A phenylalanine flanked by an arginine and a tryptophan on the same strand marks the binding site on the target, a DUF458 domain-containing protein from unclassified bacteria. Neighbouring strands, several loops and a C-terminal helix complete the site. The binder is a 67-residue minibinder that meets this surface mainly through its first helix. All structures and effects described here come from computation, and none has been measured experimentally.

Target sequence: MLEGFRLANGLYLHKEELLKEIESFILADDDFYYKVMVGTDSENYEKKVEFISVIALHRIGRGGRFFWKKNIINKPLALYDRLWQEAILSLNISKELLYELNKKNLLFEFELHLDLGTNGKSNSTVREIINLIKSYGFEVKTKPFSYAASKVADKLF

Starting binder sequence: NDDEEDIDFFLDFSFEFAVMAIFEGKEDKVKDILKELGENENITEEQKKKLFKKIYKVMRKYGMKLV

Modelled complex:
């Protein structure tokens, strides 16, 4: 789940390098509070769907960084399947990331961002996705308060 | 909402967005980012100049020129 992430400039990071970049960012200044955010967004094209997963770091009051990974499925997906795949990608990244970061005695808050609108919260699929994510103990943010994946992905699609 | 609590977060993400767009060769996205930054009323002209300088340096590195 943590292989294939890139810096904004496209430089590929191995899992260990990604974790060191995150650790270094959080440890650079302990006068700040930190937030780590994970989200995935997608776009259908004629013969494929692209997923962009984002790990975003926020040094509250002093800046931020992000890392991104693209996954491609070589066929289009219906909306239901895309929404579930976005959620599953974010969940699996979040589980592995927290497992690795919690070993390092780092102080941060964690959020999982779902690219789901507030108008969709009463939708049965959206409710199922949110309930699944919450059952793993994650704090979930939806639109308009979720931004990590959508802002990054908009620049890549 | 123009009331971003964390101006440094906005500036850092704006730089990272620009870098990513430059790397991917998305000239239109870079132009949009530069326009939005220039029109932003919540950042100082000094902050704009520093950010534009950083972005233009990356553009030269990857061979991007905007007309």
């Amino acid at each position: 789940m943590l292989e294939g992430f890139r810096l904004a400039n496209g430089l590929y990071l191995h899992k260990e390098e990604l974790l060191k970049e995150i650790e270094s960012f959080i440890l650079a200044d302990d006068d700040f509070y930190y937030k780590v955010m994970v989200g995935t967004d997608s776009e259908n094209y004629e013969k494929k769907v692209e997923f962009i997963s984002v790990i975003a770091l926020h040094r509250i009051g002093r800046g931020g960084r992000f890392f991104w990974k693209k996954n491609i499925i070589n066929k289009p997906l219906a909306l239901y399947d895309r929404l579930w795949q976005e959620a599953i990608l974010s969940l699996n990244i979040s589980k592995e990331l927290l497992y690795e970061l919690n070993k390092k005695n780092l102080l941060f808050e964690f959020e999982l961002h779902l690219d789901l609108g507030t108008n969709g919260k009463s939708n049965s699929t959206v409710r199922e996705i949110i309930n699944l994510i919450k059952s793993y103990g994650f704090e979930v943010k939806t639109k308009p308060f979720s931004y990590a994946a959508s802002k990054v992905a908009d620049k890549l699609f | 909402n123009d009331d971003e609590e964390d101006i440094d977060f906005f500036l850092d993400f704006s730089f990272e967005f620009a870098v990513m767009a430059i790397f991917e060769g998305k000239e239109d996205k870079v132009k949009d980012i530069l326009k939005e930054l220039g029109e932003n009323e919540n950042i100082t002209e000094e902050q704009k100049k520093k950010l534009f300088k950083k972005i233009y340096k990356v553009m030269r590195k990857y061979g991007m020129k905007l007309v």

Each candidate carries a single swap in the binder and is compared with the current lead, which is initially the starting design.

## Candidate 1: E16→G

Binder E16, in the first helix, rests against target A8 and F66. With E16→G the design ranks higher and becomes the current lead. Glycine only grazes those two residues. The gain probably comes from removing a charged side chain from a tight, nonpolar spot.

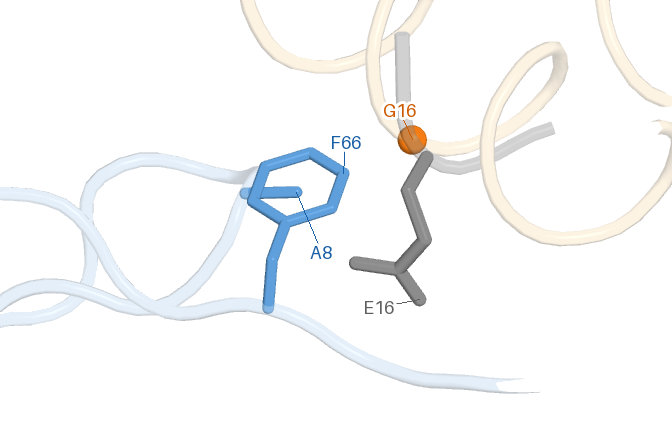
E16→G beside target A8 and F66, with the old side chain in gray, the new residue in orange and target residues in blue. Dashes in these pictures mark polar contacts in a single prediction; only those that persist from model to model count as bonds in the text.

## Candidate 2: V19→F

The swap V19→F replaces a valine that contacts the target loop residues A8 and N9. The predicted effect is negative. Phenylalanine keeps N9 but loses A8, which suggests that the ring fits this loop less well.

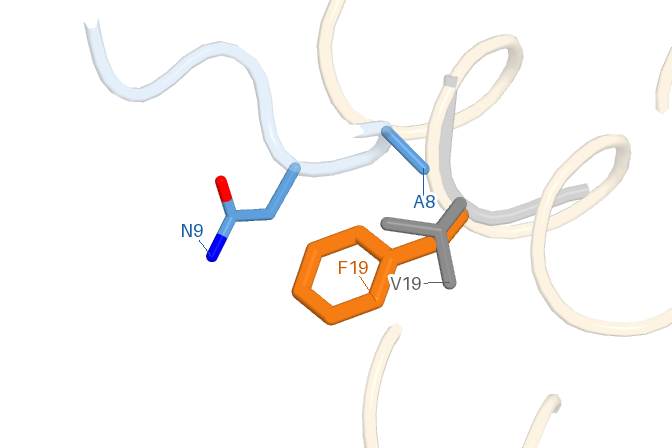
V19→F with target A8 and N9.

## Candidate 3: D12→P

Binder D12, also in the first helix, hydrogen-bonds to the backbone of target G64. D12→P is predicted to be severely damaging, and no reliable binding pose emerges. Proline cannot reproduce the side-chain hydrogen bond and tends to distort helices, so either effect could be responsible.

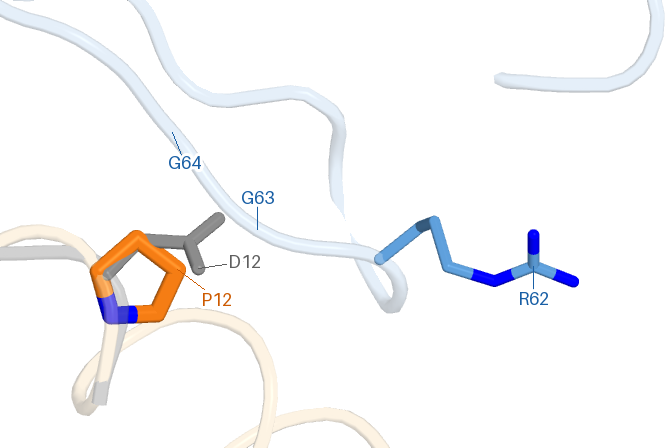
D12→P laid onto the earlier pose, near target R62, G63 and G64.

## Candidate 4: F13→Y

F13→Y adds a hydroxyl to a ring that nestles among target A56, G64, R65, F66 and V152. The candidate ranks far lower, and its position on the target becomes uncertain. The largely nonpolar pocket probably offers the hydroxyl neither room nor a hydrogen-bonding partner.

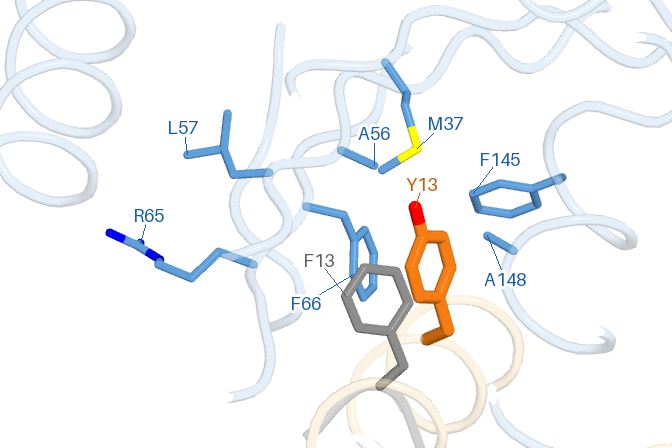
F13→Y among target residues including M37, A56, R65 and F66.

## Candidate 5: F17→H

One helical turn along, binder F17 touches target F66, K151, V152 and K155. For F17→H the predicted effect is strongly negative, with no dependable model of the complex. Histidine is smaller and more polar, and is likely a poor cover for the nonpolar surface between the target's strand and helix.

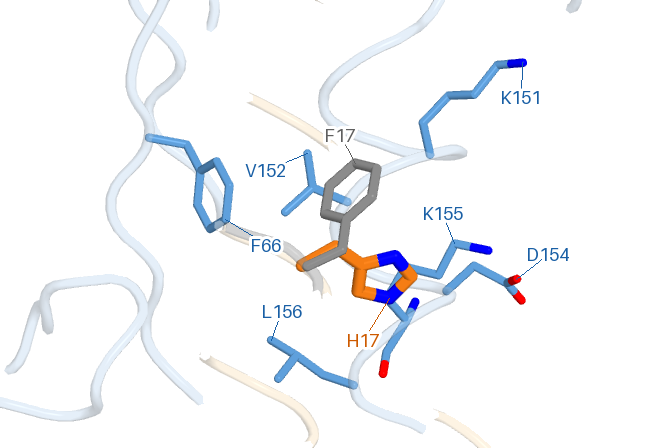
F17→H laid onto the earlier pose, with target F66, K151, V152 and K155.

## Candidate 6: F23→M

Binder F23 lies against target N9 and G10, and F23→M trades its ring for a flexible chain. This candidate ranks lower. Methionine retains only N9, and binder V19 loses its contact with target A8. A flat ring may be better at holding this end of the helix against the loop.

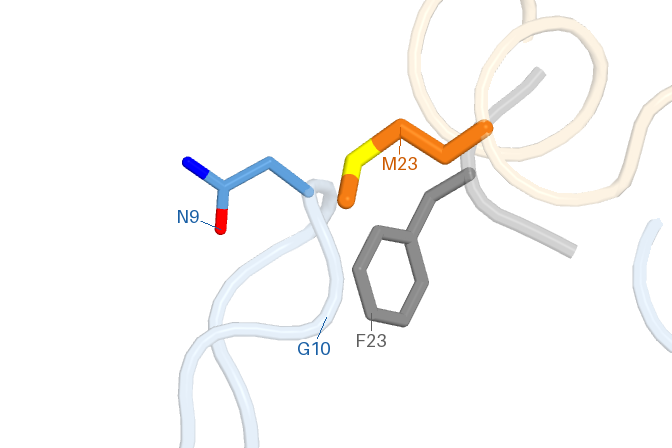
F23→M with target N9 and G10.

## Candidate 7: V19→E

V19→E puts an acidic residue in place of the valine next to target A8 and N9. The swap is predicted to be advantageous and joins G16 in the current lead.

Glutamate touches the same two residues, but the surroundings shift. Binder M20 gains a backbone-to-backbone hydrogen bond with target A8, binder F23 reaches target W68, and binder E24 forms a salt bridge with target K70. In exchange, binder F17 loses target K151, binder M20 loses target F66, and binder K26 no longer hydrogen-bonds to the backbone of target L156. The benefit may come from this reseating of the helix, which the bulky phenylalanine did not produce.

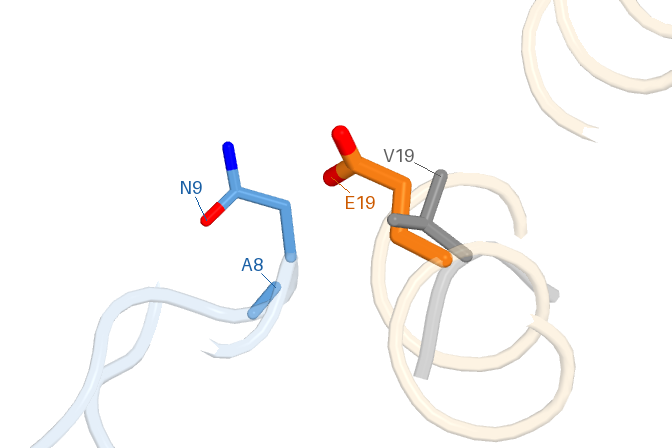
V19→E with target A8 and N9.

## Candidate 8: D12→H

D12→H places an imidazole ring where aspartate bonds to the backbone of target G64. The design ranks far lower and cannot be placed reliably on the target. Histidine lacks proline's backbone constraint, so this result suggests that the side chain itself matters, through its size, charge or bonding geometry.

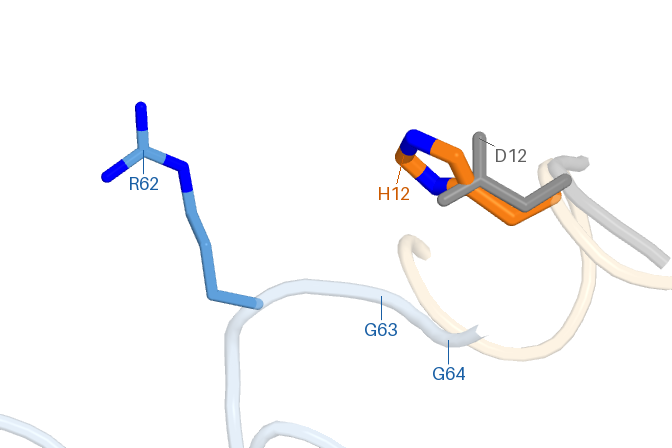
D12→H near target R62, G63 and G64.

## Candidate 9: G16→M

Binder G16 makes only glancing contact with target A8 and F66. Introducing a long nonpolar side chain, G16→M, is predicted to be highly damaging. Methionine does contact target A8, R65 and F66, and binder M20 gains target A8. However, binder F23 loses target W68, and binder K26 moves away from the like-charged target K70. The added bulk probably keeps the helix from sitting as closely.

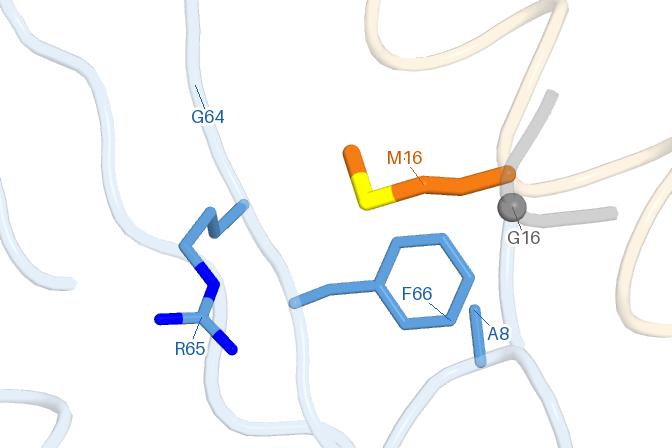
G16→M with target A8, G64, R65 and F66.

## Candidate 10: K29→E

In the second helix, binder K29 hydrogen-bonds to the backbone of target K155 and F157, at the end of the target chain. The charge reversal K29→E has a strongly negative predicted effect. Glutamate forms a salt bridge with target K155, but it cannot donate hydrogen bonds to backbone oxygens as lysine can, which likely explains the drop. Binder F13 also loses target V152, and binder E24 and K26 both part from target K70.

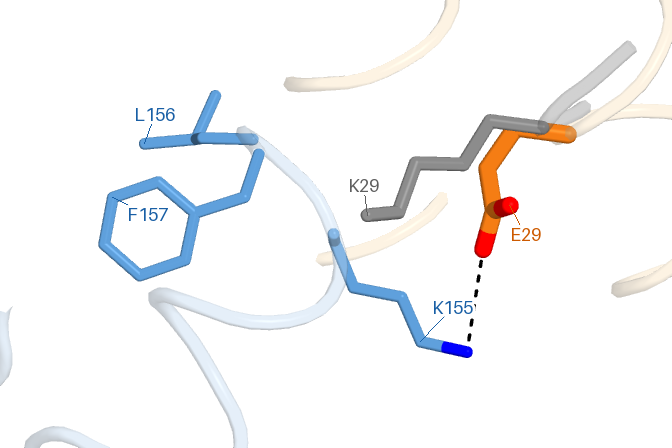
K29→E with target K155, L156 and F157.

## Candidate 11: G16→D

G16→D introduces a short acidic side chain where glycine just brushes target A8 and F66. The candidate ranks far lower. Aspartate contacts both residues, and other contacts appear: a salt bridge from binder D3 to target K35, binder F9 against target A148, and binder M20 against target F66. These do not compensate. Glycine outranks glutamate, methionine and aspartate here, so limited space is the simplest explanation.

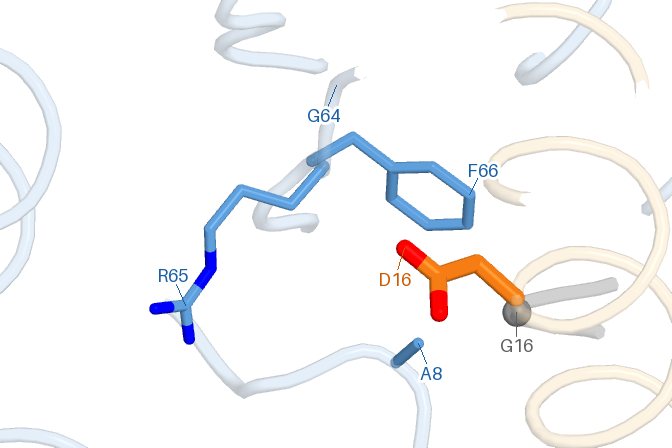
G16→D with target A8, G64, R65 and F66.

## Candidate 12: D6→G

Binder D6, in the loop before the first helix, hydrogen-bonds to target H58 and to the backbone of target G61 and R62, while resting against G61. Removing its side chain with D6→G is predicted to be very damaging. Glycine keeps no consistent contact, binder F13 loses target V152, and binder K26 drifts from target K70. The aspartate appears to anchor this end of the binder.

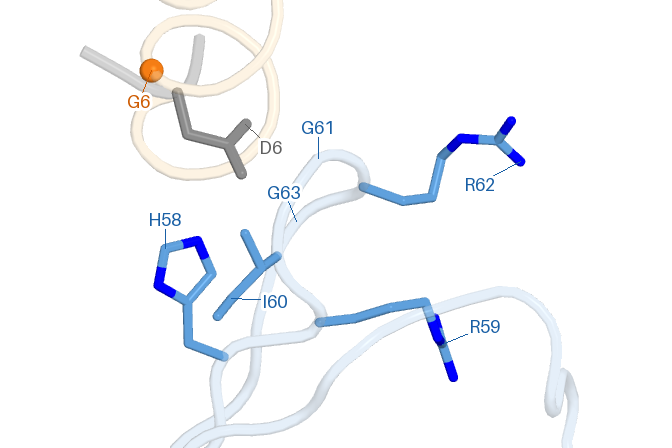
D6→G beside the target segment from H58 to G63.

## Candidate 13: F13→Y

F13→Y is tested again, now in a lead that contains E19, with the phenylalanine still enclosed by target A56, G64, R65, F66 and V152. It ranks far lower here too, again without a trustworthy pose. The pocket's apparent intolerance of a hydroxyl thus holds in both backgrounds.

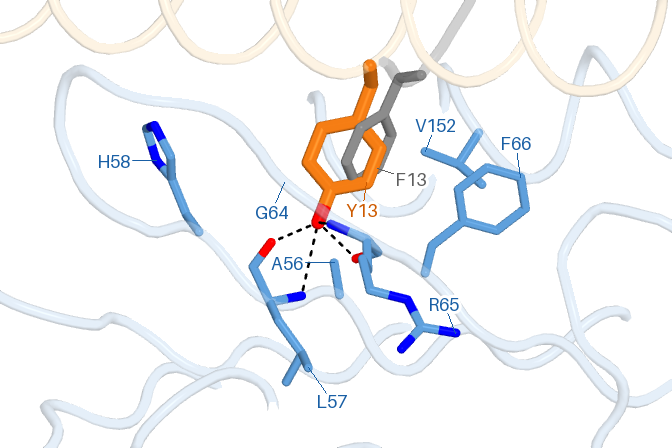
F13→Y among target residues including A56, G64, R65, F66 and V152.

## Candidate 14: D12→N

D12→N keeps the shape of the aspartate that bonds to the backbone of target G64 but removes its charge. The predicted effect is negative, though milder than with proline or histidine. Asparagine preserves the hydrogen bond, which may limit the loss. The remaining gap suggests that a carboxylate is the better acceptor, or that its charge suits the nearby target arginines.

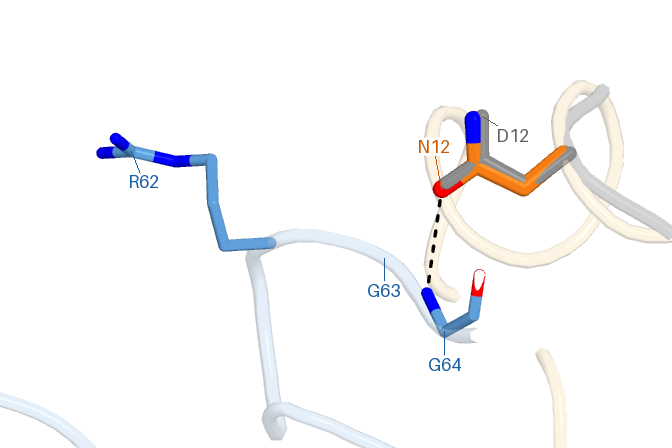
D12→N with target R62, G63 and G64.

## Candidate 15: D6→E

D6→E lengthens, by one methylene, the side chain that bonds to target H58 and the backbone of G61 and R62. This design ranks far lower, and no well-defined complex is predicted. Charge alone seems insufficient. Together with the glycine result, this points to a need for the exact reach of aspartate.

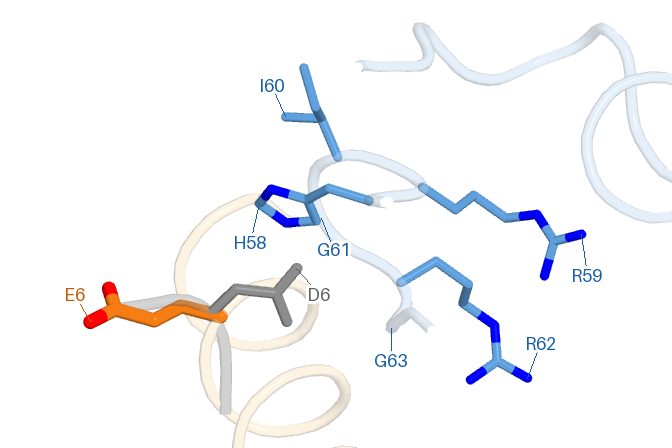
D6→E laid onto the earlier pose, beside the target segment from H58 to G63.

## Candidate 16: M20→V

Binder M20 contacts target W68 and L156, and its backbone hydrogen-bonds to that of target A8. M20→V ranks higher and is carried into the current lead. Valine keeps these interactions and adds close contact with target A8 and F66, while binder E4 gains a hydrogen bond to target S146. The compact, branched side chain probably fits this hydrophobic patch more snugly.

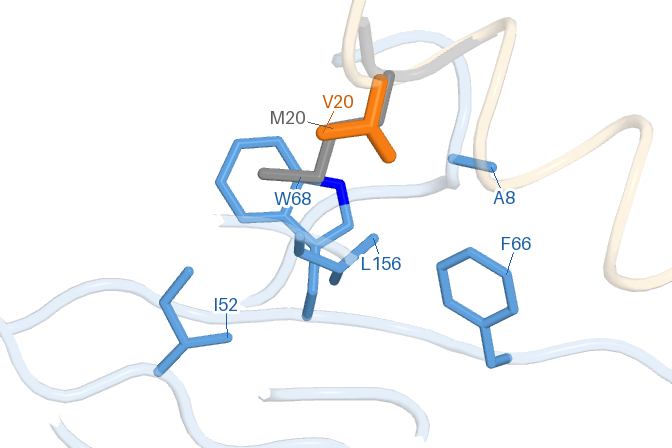
M20→V with target A8, I52, F66, W68 and L156.

## Candidate 17: D2→E

Binder D2, in the N-terminal loop, has no persistent contact with the target. D2→E is predicted to be tolerated, with about the same rank, and the current lead is retained. Glutamate also stays clear of the target. The hydrogen bond from binder E4 to target S146 disappears, suggesting that it contributes little.

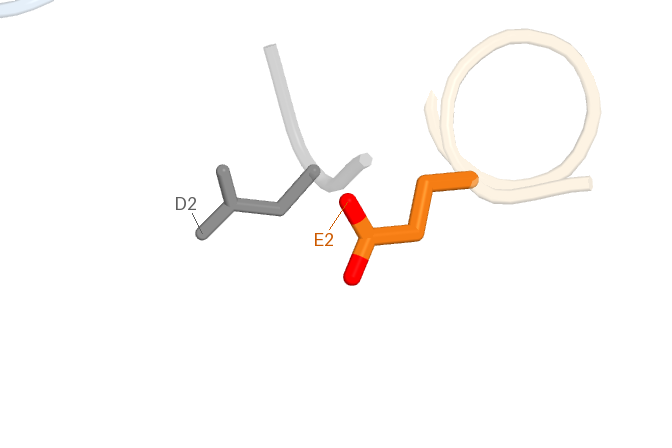
D2→E with the old binder laid onto the new pose and no target residue close enough to draw.

## Candidate 18: N1→D

N1→D adds a negative charge at the first binder residue, which has no lasting partner on the target. The predicted effect is neutral, and the swap is not kept. Aspartate remains unengaged. Binder D3 gains contact and a hydrogen bond with target H58, while binder E4 loses its bond to target S146, as might be expected of a mobile tail.

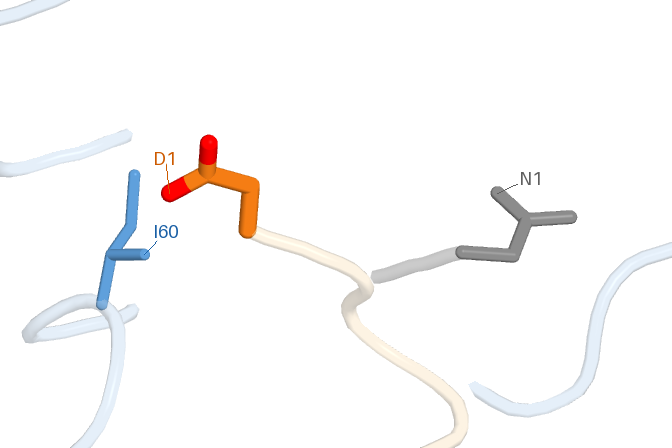
N1→D with the old binder laid onto the new pose, near target I60.

## The final design

The best design overall is candidate 16, which combines E16→G, V19→E and M20→V. It ranks far higher than the starting design, and its interface is predicted with confidence.

Final binder sequence: NDDEEDIDFFLDFSFGFAEVAIFEGKEDKVKDILKELGENENITEEQKKKLFKKIYKVMRKYGMKLV

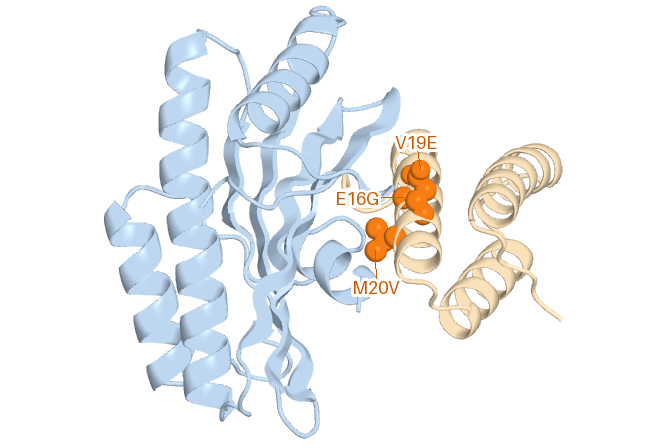
The whole final complex, with the target in pale blue, the binder in pale orange and the side chains that differ from the start as orange spheres.

## What the target wants from a binder

The predictions favor a closely seated helix with a nonpolar core. Binder F13 fills the pocket by target A56, F66 and V152, binder F17 bridges target F66 and the C-terminal helix, and binder F23 covers target N9, G10 and W68. Phenylalanine is preferred to the alternative tried at each. Between them, the predictions favor glycine at binder position 16 and a compact valine at 20, with glutamate at 19 beside the target's A8–N9 loop.

Around this core, the favored polar residues engage the target's backbone: aspartate at binder position 6 for G61 and the H58 side chain, aspartate at 12 for G64, and lysine at 29 for K155 and F157. Binder F9 against target H58 and Y147, and the salt bridge from binder E24 to target K70, also feature in the modelled interface but were not varied. Conservative swaps at binder positions 1 and 2 make little difference.

The predictions argue against added polarity at binder positions 13 and 17, a side chain at 16, a bulky ring at 19, replacement of either anchoring aspartate, and charge reversal at 29. Extra contacts, even a new salt bridge, do not by themselves make a design rank higher.